# Minibinder interface with a Lachnospiraceae WXG100 protein

The target is a WXG100 family type VII secretion target from Lachnospiraceae.

Target sequence: MSRIDIDLQRALRQADQIDGLAGQLEKLAGNRLGTSLQNLSAGWKGESAGLYCEKGNRLAGNMAQTARNMKVTAENIRIAARRIYNAEKKAEELAKKRTYGGN

Starting binder: DDDDDDELIKLLSEIIDLLEKVLESFFSPDEEEREVTRKKVVNNLRGLRRSLKNLFKEMLEFFKIFKKNSDAPAVKPVFEEFEEVEKQ

Predicted structure:
């Protein structure tokens, strides 16, 4: 693999890693924390319970929003990486034509 | 619970570390014609880093309140025996 190919593959792999971490964060927010807090609010009484559940629900919401933003960022990384790859590949091919013809 | 804190802190730290590596390895300052696309990704990464720092603070406050109330008999079992407490 050329350096240009290695740089593209690394960027795509990094975007996939971001998507994977976003999925873990989203799962924690939705399936674990959010559901558990709703059930706890029904069973837990007292002043501390209200504050705790409110903070937990806000945390779950912020985690889900961050996960969505991570997925958007991963897609933007893929778009930018492909653009850079294509531009560098074209420049490399032009340089080979000059070298082949004279050097 | 300290173990739950450690798992979430670890996940957030991994995300921050990855974002820093993407920022360093992805954007060379030598490519001005790609500024619009690069700027969009950099802004996204900076926004994510800020959001993760805020999540980190919220998570620490969340578990601090839980730990502060963990000595109360009614509080301690609610988080750790979600389905098992229903059997009491």
């Amino acid at each position: 693999m050329s350096r240009i190919d290695i740089d593209l593959q690394r960027a795509l792999r990094q975007a996939d890693q971001i998507d994977g971490l976003a999925g873990q964060l989203e799962k924690l927010a939705g399936n674990r924390l959010g559901t558990s807090l709703q059930n706890l609010s029904a069973g837990w009484k007292g002043e501390s319970a209200g504050l705790y559940c409110e903070k937990g629900n806000r945390l779950a919401g912020n985690m889900a929003q961050t996960a969505r933003n991570m997925k958007v960022t991963a897609e933007n990384i893929r778009i930018a990486a492909r653009r850079i790859y294509n531009a560098e590949k074209k420049a490399e091919e032009l340089a080979k034509k000059r070298t082949y013809g004279g050097n | 619970d300290d173990d739950d804190d450690d798992e979430l802190i670890k996940l957030l730290s991994e995300i921050i570390d990855l974002l820093e590596k993407v920022l360093e390895s992805f954007f060379s300052p030598d490519e001005e014609e790609r500024e619009v696309t690069r700027k969009k990704v950099v802004n996204n990464l900076r926004g994510l880093r800020r959001s993760l720092k805020n999540l980190f603070k919220e998570m620490l406050e969340f578990f601090k309140i839980f730990k502060k109330n963990s000595d109360a008999p009614a509080v301690k079992p609610v988080f750790e025996e979600f389905e098992e407490v229903e059997k009491q």

None of these binders has been made or assayed, so every structure and binding effect is a prediction.

## Binder side chains facing target L28 and M63

Trial 1 changes the starting binder from L to F at position 8, K to R at 40, L to F at 55 and V to A at 75. Predicted affinity decreases. Originally, binder L8 rests on target L28, binder L55 on target N62, M63 and T66, and binder V75 on target W44, while binder K40 grazes target N76. The variant has no reliable pose, so crowding by the new rings is only a guess. The start remains the working design.

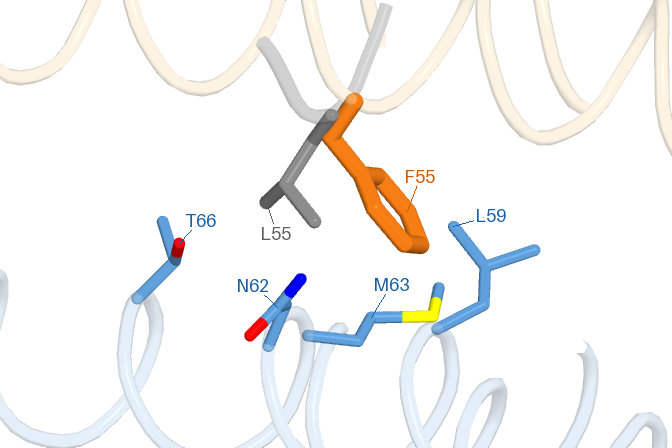
L to F at binder position 55, with the old side chain gray, the new one orange and target L59, N62, M63 and T66 blue. Only one of the repeated predictions is pictured each time, with dashes for its possible hydrogen bonds; a bond that most other predictions lack is treated as absent in the text.

Trial 2 replaces L with M at position 11 and F with G at 82. The pair is predicted to be neutral and is not kept. Binder M11 retains target Q24 and L25 and also reaches L28, while binder G82 gives up the contact with target S36. That contact may be dispensable, or the two effects may cancel.

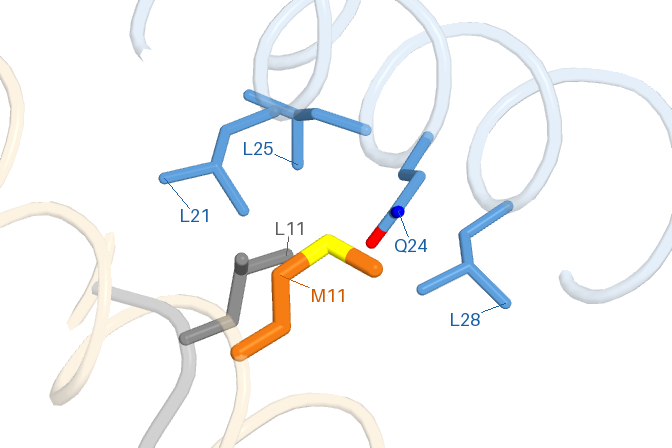
L to M at binder position 11, beside target L21, Q24, L25 and L28.

Trial 3 combines F to N at position 26, N to E at 44, L to Q at 55 and F to I at 62. The set is predicted to improve binding and becomes the working design. Binder N26 trades packing on target A11, I77, A80 and I84 for hydrogen bonds to R10 and Q14. Binder E44 keeps the hydrogen bond to target N76 and adds one to T73. Binder Q55 packs on target L59 and M63, and hydrogen bonds to T66 and the N62 backbone. Binder I62 touches only target K55, where F spread across a patch including L33, L37 and Y52. Polar partners plausibly suit these partly polar sites, but no replacement can be credited alone.

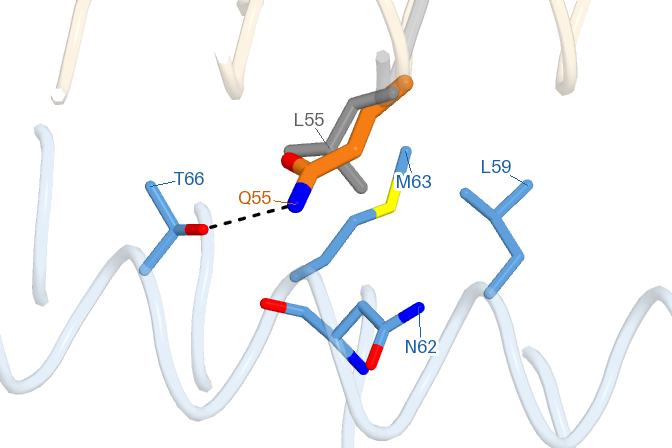
L to Q at binder position 55, beside target L59, N62, M63 and T66.

## Packing along binder helices 1 and 2

Trial 4 changes I to V at position 15 and L to M at 48, which is predicted to impair binding severely. The shorter binder V15 keeps target L21 and M70 but loses L25. Binder M48 keeps target T73 but loses N69 and M70. Both remain hydrophobic, suggesting that shape matters here too. Neither is kept.

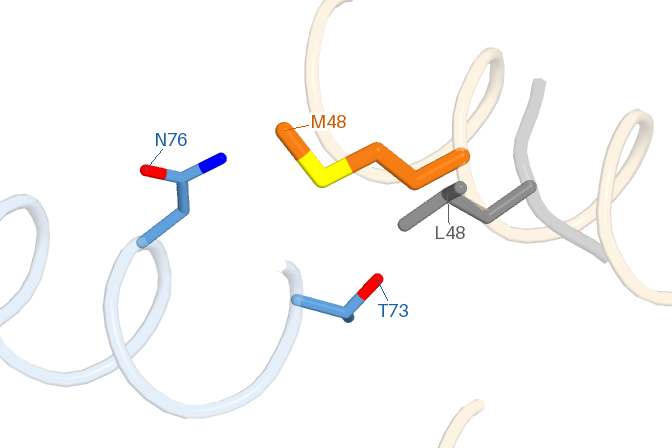
L to M at binder position 48, with target T73 and N76 and the old binder overlaid on the new pose.

In trial 5, L to Q at position 45 and F to Q at 66 sharply decrease predicted affinity and are dropped. Binder L45 packs against target T73, and binder F66 against target L37, L40, W44 and C53. The variant cannot be placed with confidence. Polar amides may be poor substitutes on these largely nonpolar surfaces.

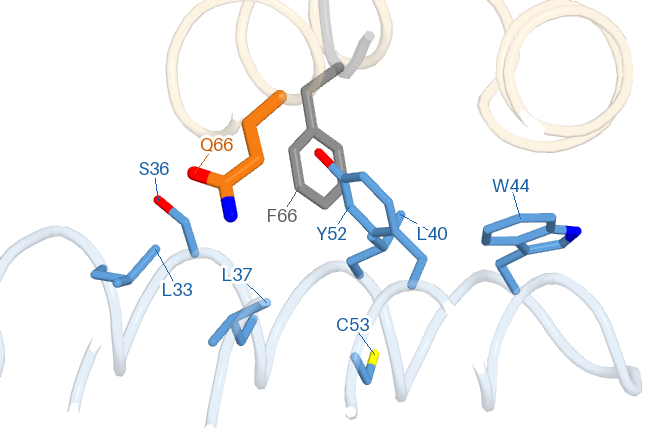
F to Q at binder position 66, with target residues including L37, L40, W44 and C53.

Trial 6 makes E to I at position 44 and I to P at 62. The combination is predicted to be strongly deleterious and is discarded. No dependable pose emerges. Isoleucine cannot make the hydrogen bonds of binder E44 to target T73 and N76, and proline may disrupt helix 2 where binder I62 meets target K55.

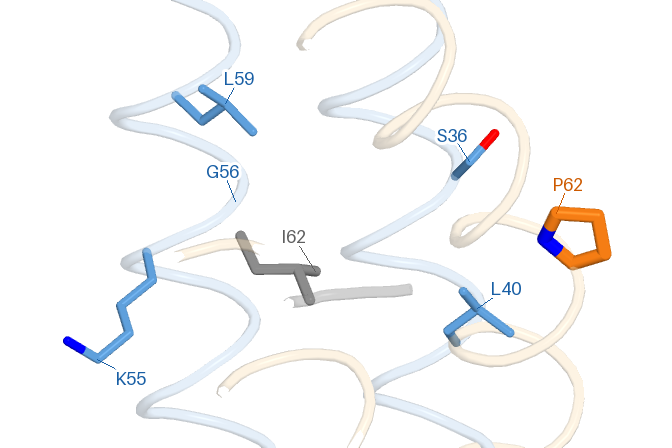
I to P at binder position 62, near target K55, G56 and L59, with the variant overlaid on the earlier pose.

With L to H at position 11 and E to A at 58, trial 7 is predicted to impair binding greatly and is set aside. Binder L11 lies on target L21, Q24, L25 and L28, whereas H11 finds no stable contact and the pose moves. Binder position 58 touches target L59 either way. Given the tolerance of methionine in trial 2, position 11 probably needs a nonpolar side chain.

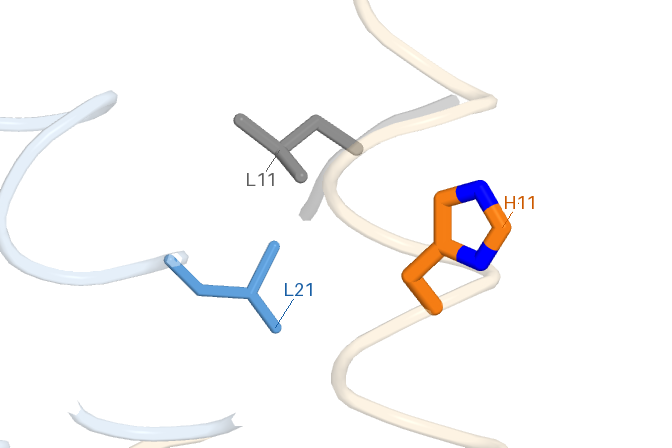
L to H at binder position 11, near target L21, with the old binder overlaid on the new pose.

## The surface around target Q17, T73 and I84

Trial 8 changes R to M at position 38 and E to R at 44. Predicted affinity is essentially unchanged, and the working design stands. Binder M38 packs on target I84, which R only brushes. Binder R44 loses the hydrogen bonds to target T73 and N76 and merely skims them. Those bonds may be optional, or the new packing may compensate.

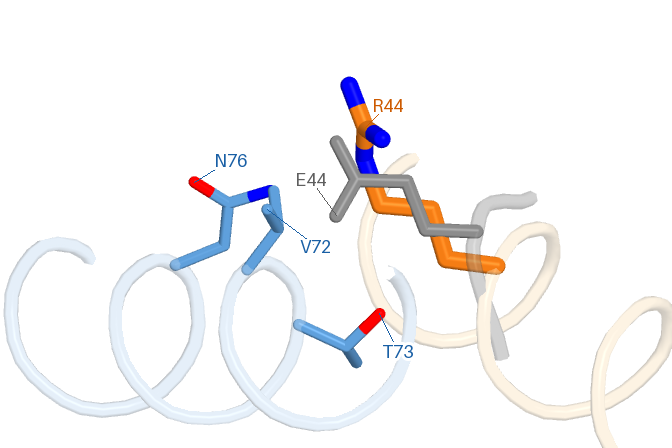
E to R at binder position 44, beside target V72, T73 and N76.

Trial 9, L to H at position 18 with V to T at 22, is predicted to be neutral and is not adopted. Binder H18 keeps target Q17 and L21 but loses I18, and binder T22 rests on target Q14 as V does. The neighboring target glutamines may make this stretch tolerant of polarity.

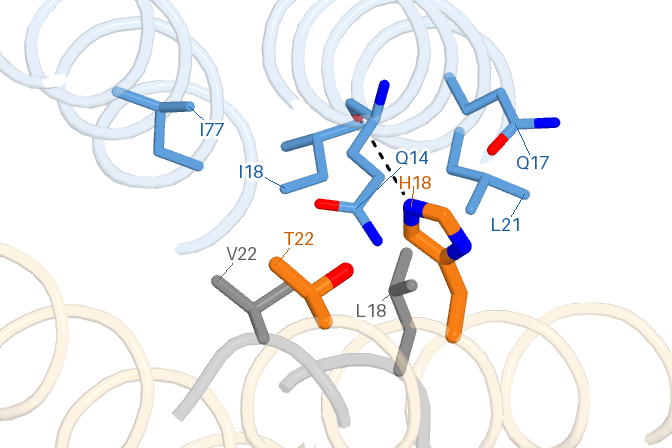
L to H at binder position 18 and V to T at 22, with target Q14, Q17, I18, L21 and I77.

Trial 10 pairs L to Q at position 45 with E to R at 81. Predicted affinity decreases steeply, and both are dropped. The variant has no trustworthy pose. Binder E81 only grazes target S36, whereas binder L45 packs on target T73. The replacement shared with trial 5 is the likelier cause, although it is never tried alone.

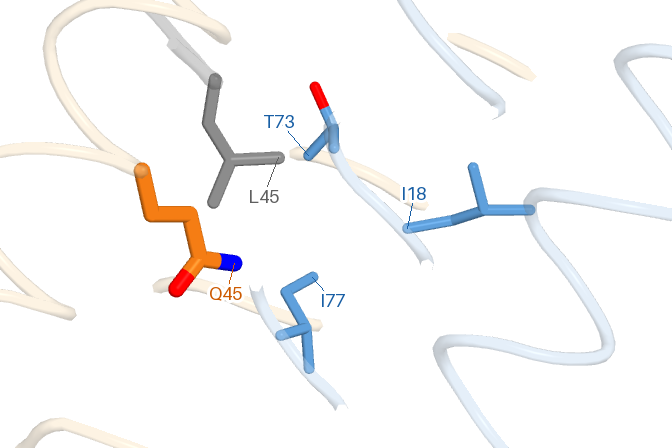
L to Q at binder position 45, with target I18, T73 and I77.

In trial 11, L to I at position 18 and E to D at 86 leave predicted affinity about the same, and neither is retained. Binder I18, like H before it, touches target Q17 and L21 but not target I18, so that contact appears expendable. Binder position 86 has no lasting target contact in either form.

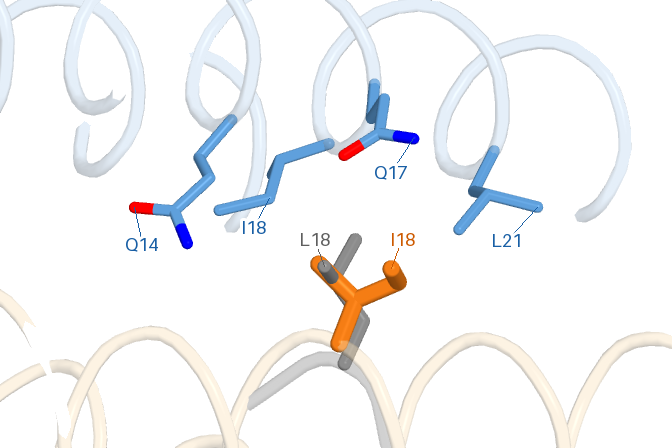
L to I at binder position 18, beside target Q14, Q17, I18 and L21.

## Contacts at target M63, R32 and R83

Trial 12 changes L to I at position 12 and M to A at 59. The pair is predicted to be beneficial and joins the working design. Binder position 12 loosens its contact with target M63, and binder A59 only brushes target L59 and M63, where M packed on both. Binder L8 now reaches target M63, perhaps using the vacated space, but the contacts do not clearly explain the gain.

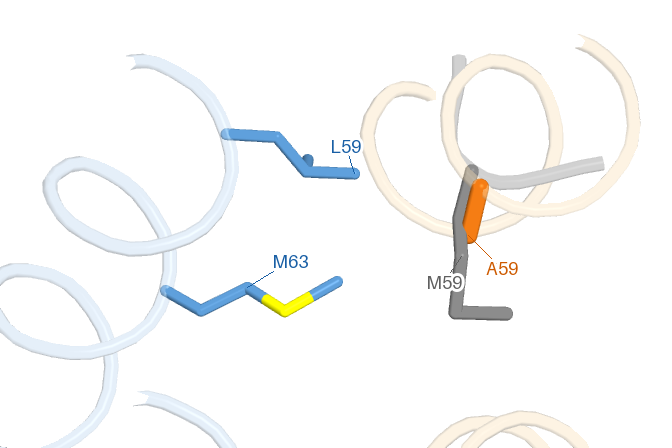
M to A at binder position 59, beside target L59 and M63.

Trial 13 makes D to Q at position 4 and R to S at 34. Predicted affinity increases, and both are carried forward. Binder Q4 still lies against target R32 but gives up the salt bridge. In the loop, binder S34 loses the contact R made with target I84, while elsewhere binder E7 gains one with target L28. The direct losses do not account for the result, though removing a positive charge near target R83 might help.

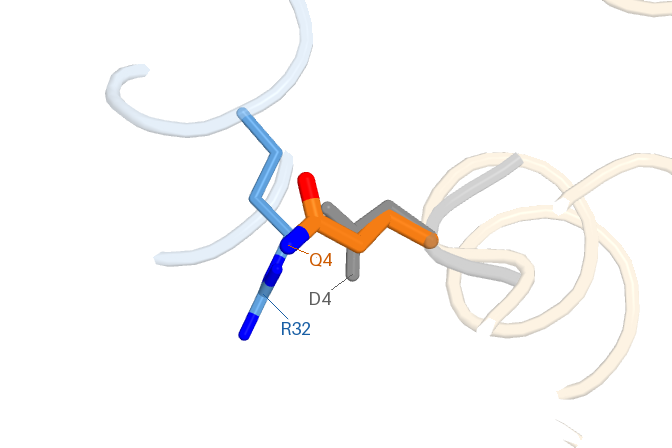
D to Q at binder position 4, beside target R32.

Trial 14 introduces T to E at position 37 and K to E at 68. These are predicted to improve binding and enter the working design. Binder E37 keeps the packing on target A80 and replaces a hydrogen bond to target R83 with a salt bridge. Binder position 68 has no stable target contact before or after, and binder D5 gains a salt bridge to target R32. Charge pairing is a plausible cause, though neither replacement is isolated.

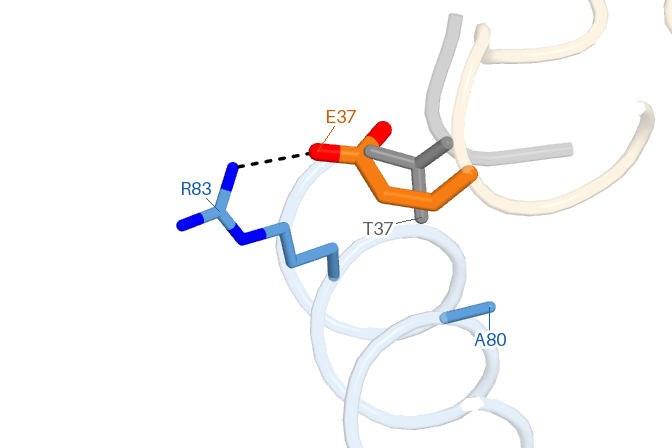
T to E at binder position 37, beside target A80 and R83.

## Binder helix 2 from position 44 to 66

In trial 15, E to L at position 44 and Q to N at 55 are predicted to impair binding and are not kept. Binder L44 packs on target T73 and N76 without hydrogen bonding. Binder N55 still bonds to target T66 but loses L59 and the N62 backbone, and the pose shifts. Since trial 8 tolerates losing the bonds at 44, the shorter reach at 55 may matter more.

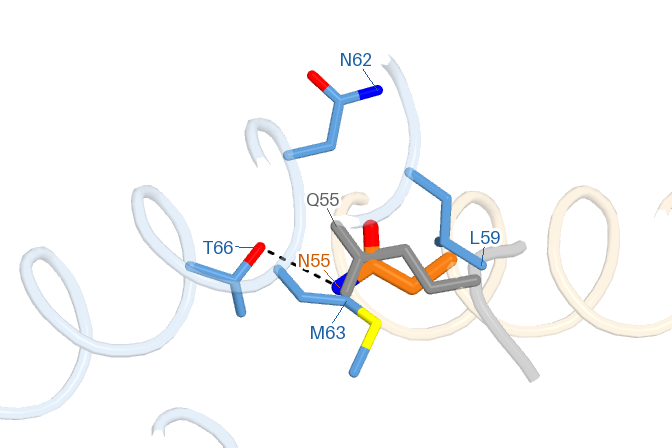
Q to N at binder position 55, beside target L59, N62, M63 and T66.

Trial 16 changes L to K at position 19 and L to R at 48. Predicted affinity decreases drastically, and the working design stays. Binder L19 packs on target I18, and binder L48 on target N69, M70 and T73. No credible pose remains, possibly because charges land where hydrophobic packing is needed.

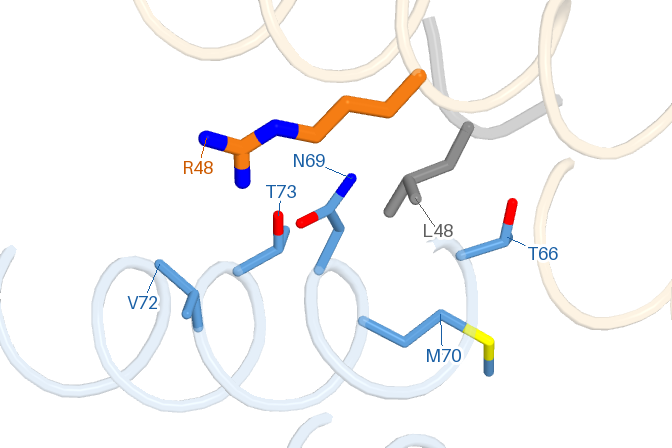
L to R at binder position 48, near target N69, M70 and T73, with the variant overlaid on the earlier pose.

Trial 17, F to L at position 63 with F to V at 66, is predicted to be neutral and is not adopted. Binder L63 only skims target L33, on which F packed. Binder V66 keeps target S36 and L40 but loses L37. Taken with trial 5, this suggests that nonpolar character matters more than a ring at 66.

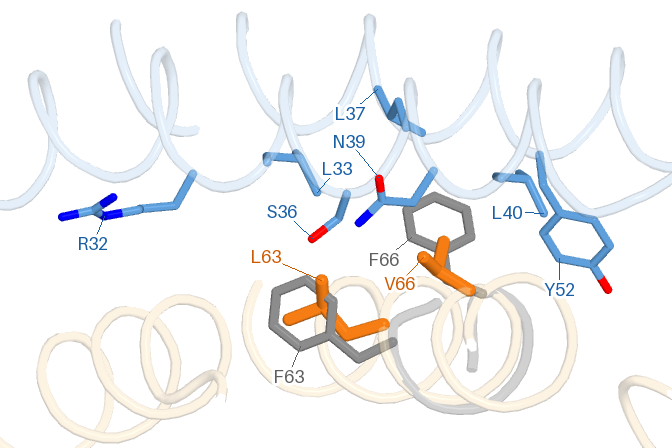
F to L at binder position 63 and F to V at 66, with target residues including L33, S36, L37 and L40.

## The whole interface

The best design comes from trial 14 and carries the replacements of trials 3, 12, 13 and 14. It has a confidently modelled interface and far higher predicted affinity than the start.

Final binder: DDDQDDELIKLISEIIDLLEKVLESNFSPDEEESEVERKKVVNELRGLRRSLKNQFKEALEIFKIFKENSDAPAVKPVFEEFEEVEKQ

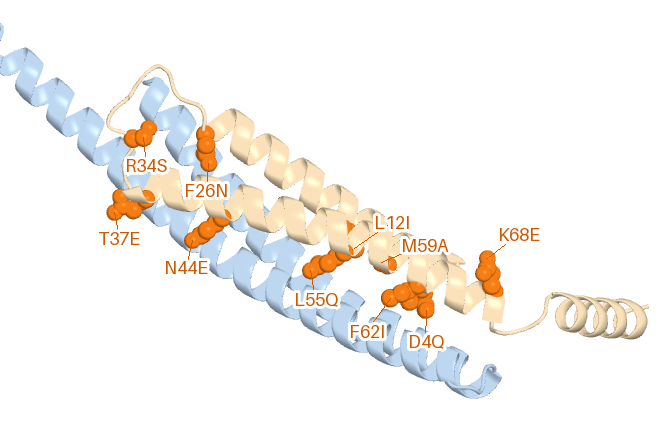
The final complex, with the target pale blue, the binder pale orange and side chains that differ from the start as orange spheres.

The predictions favor a hydrophobic center, with binder L11 and I15 on target L21 and L25, binder L19 on target I18, and binder L45 and L48 around target T73. Binder position 66 appears to need a nonpolar side chain against target L40. Polar partners are favored alongside: binder Q55 at target N62 and T66, binder E44 at target T73 and N76, and acidic binder residues 5 and 37 opposite target R32 and R83. Binder positions 18 and 22 tolerate some variation.

All trials combine replacements, so lessons about single positions remain inferences. With that limit, the predictions argue against polar or charged side chains at binder positions 11, 19, 45, 48 and 66, shortening at 15 or 55, methionine at 48, a ring at 55 and proline within helix 2.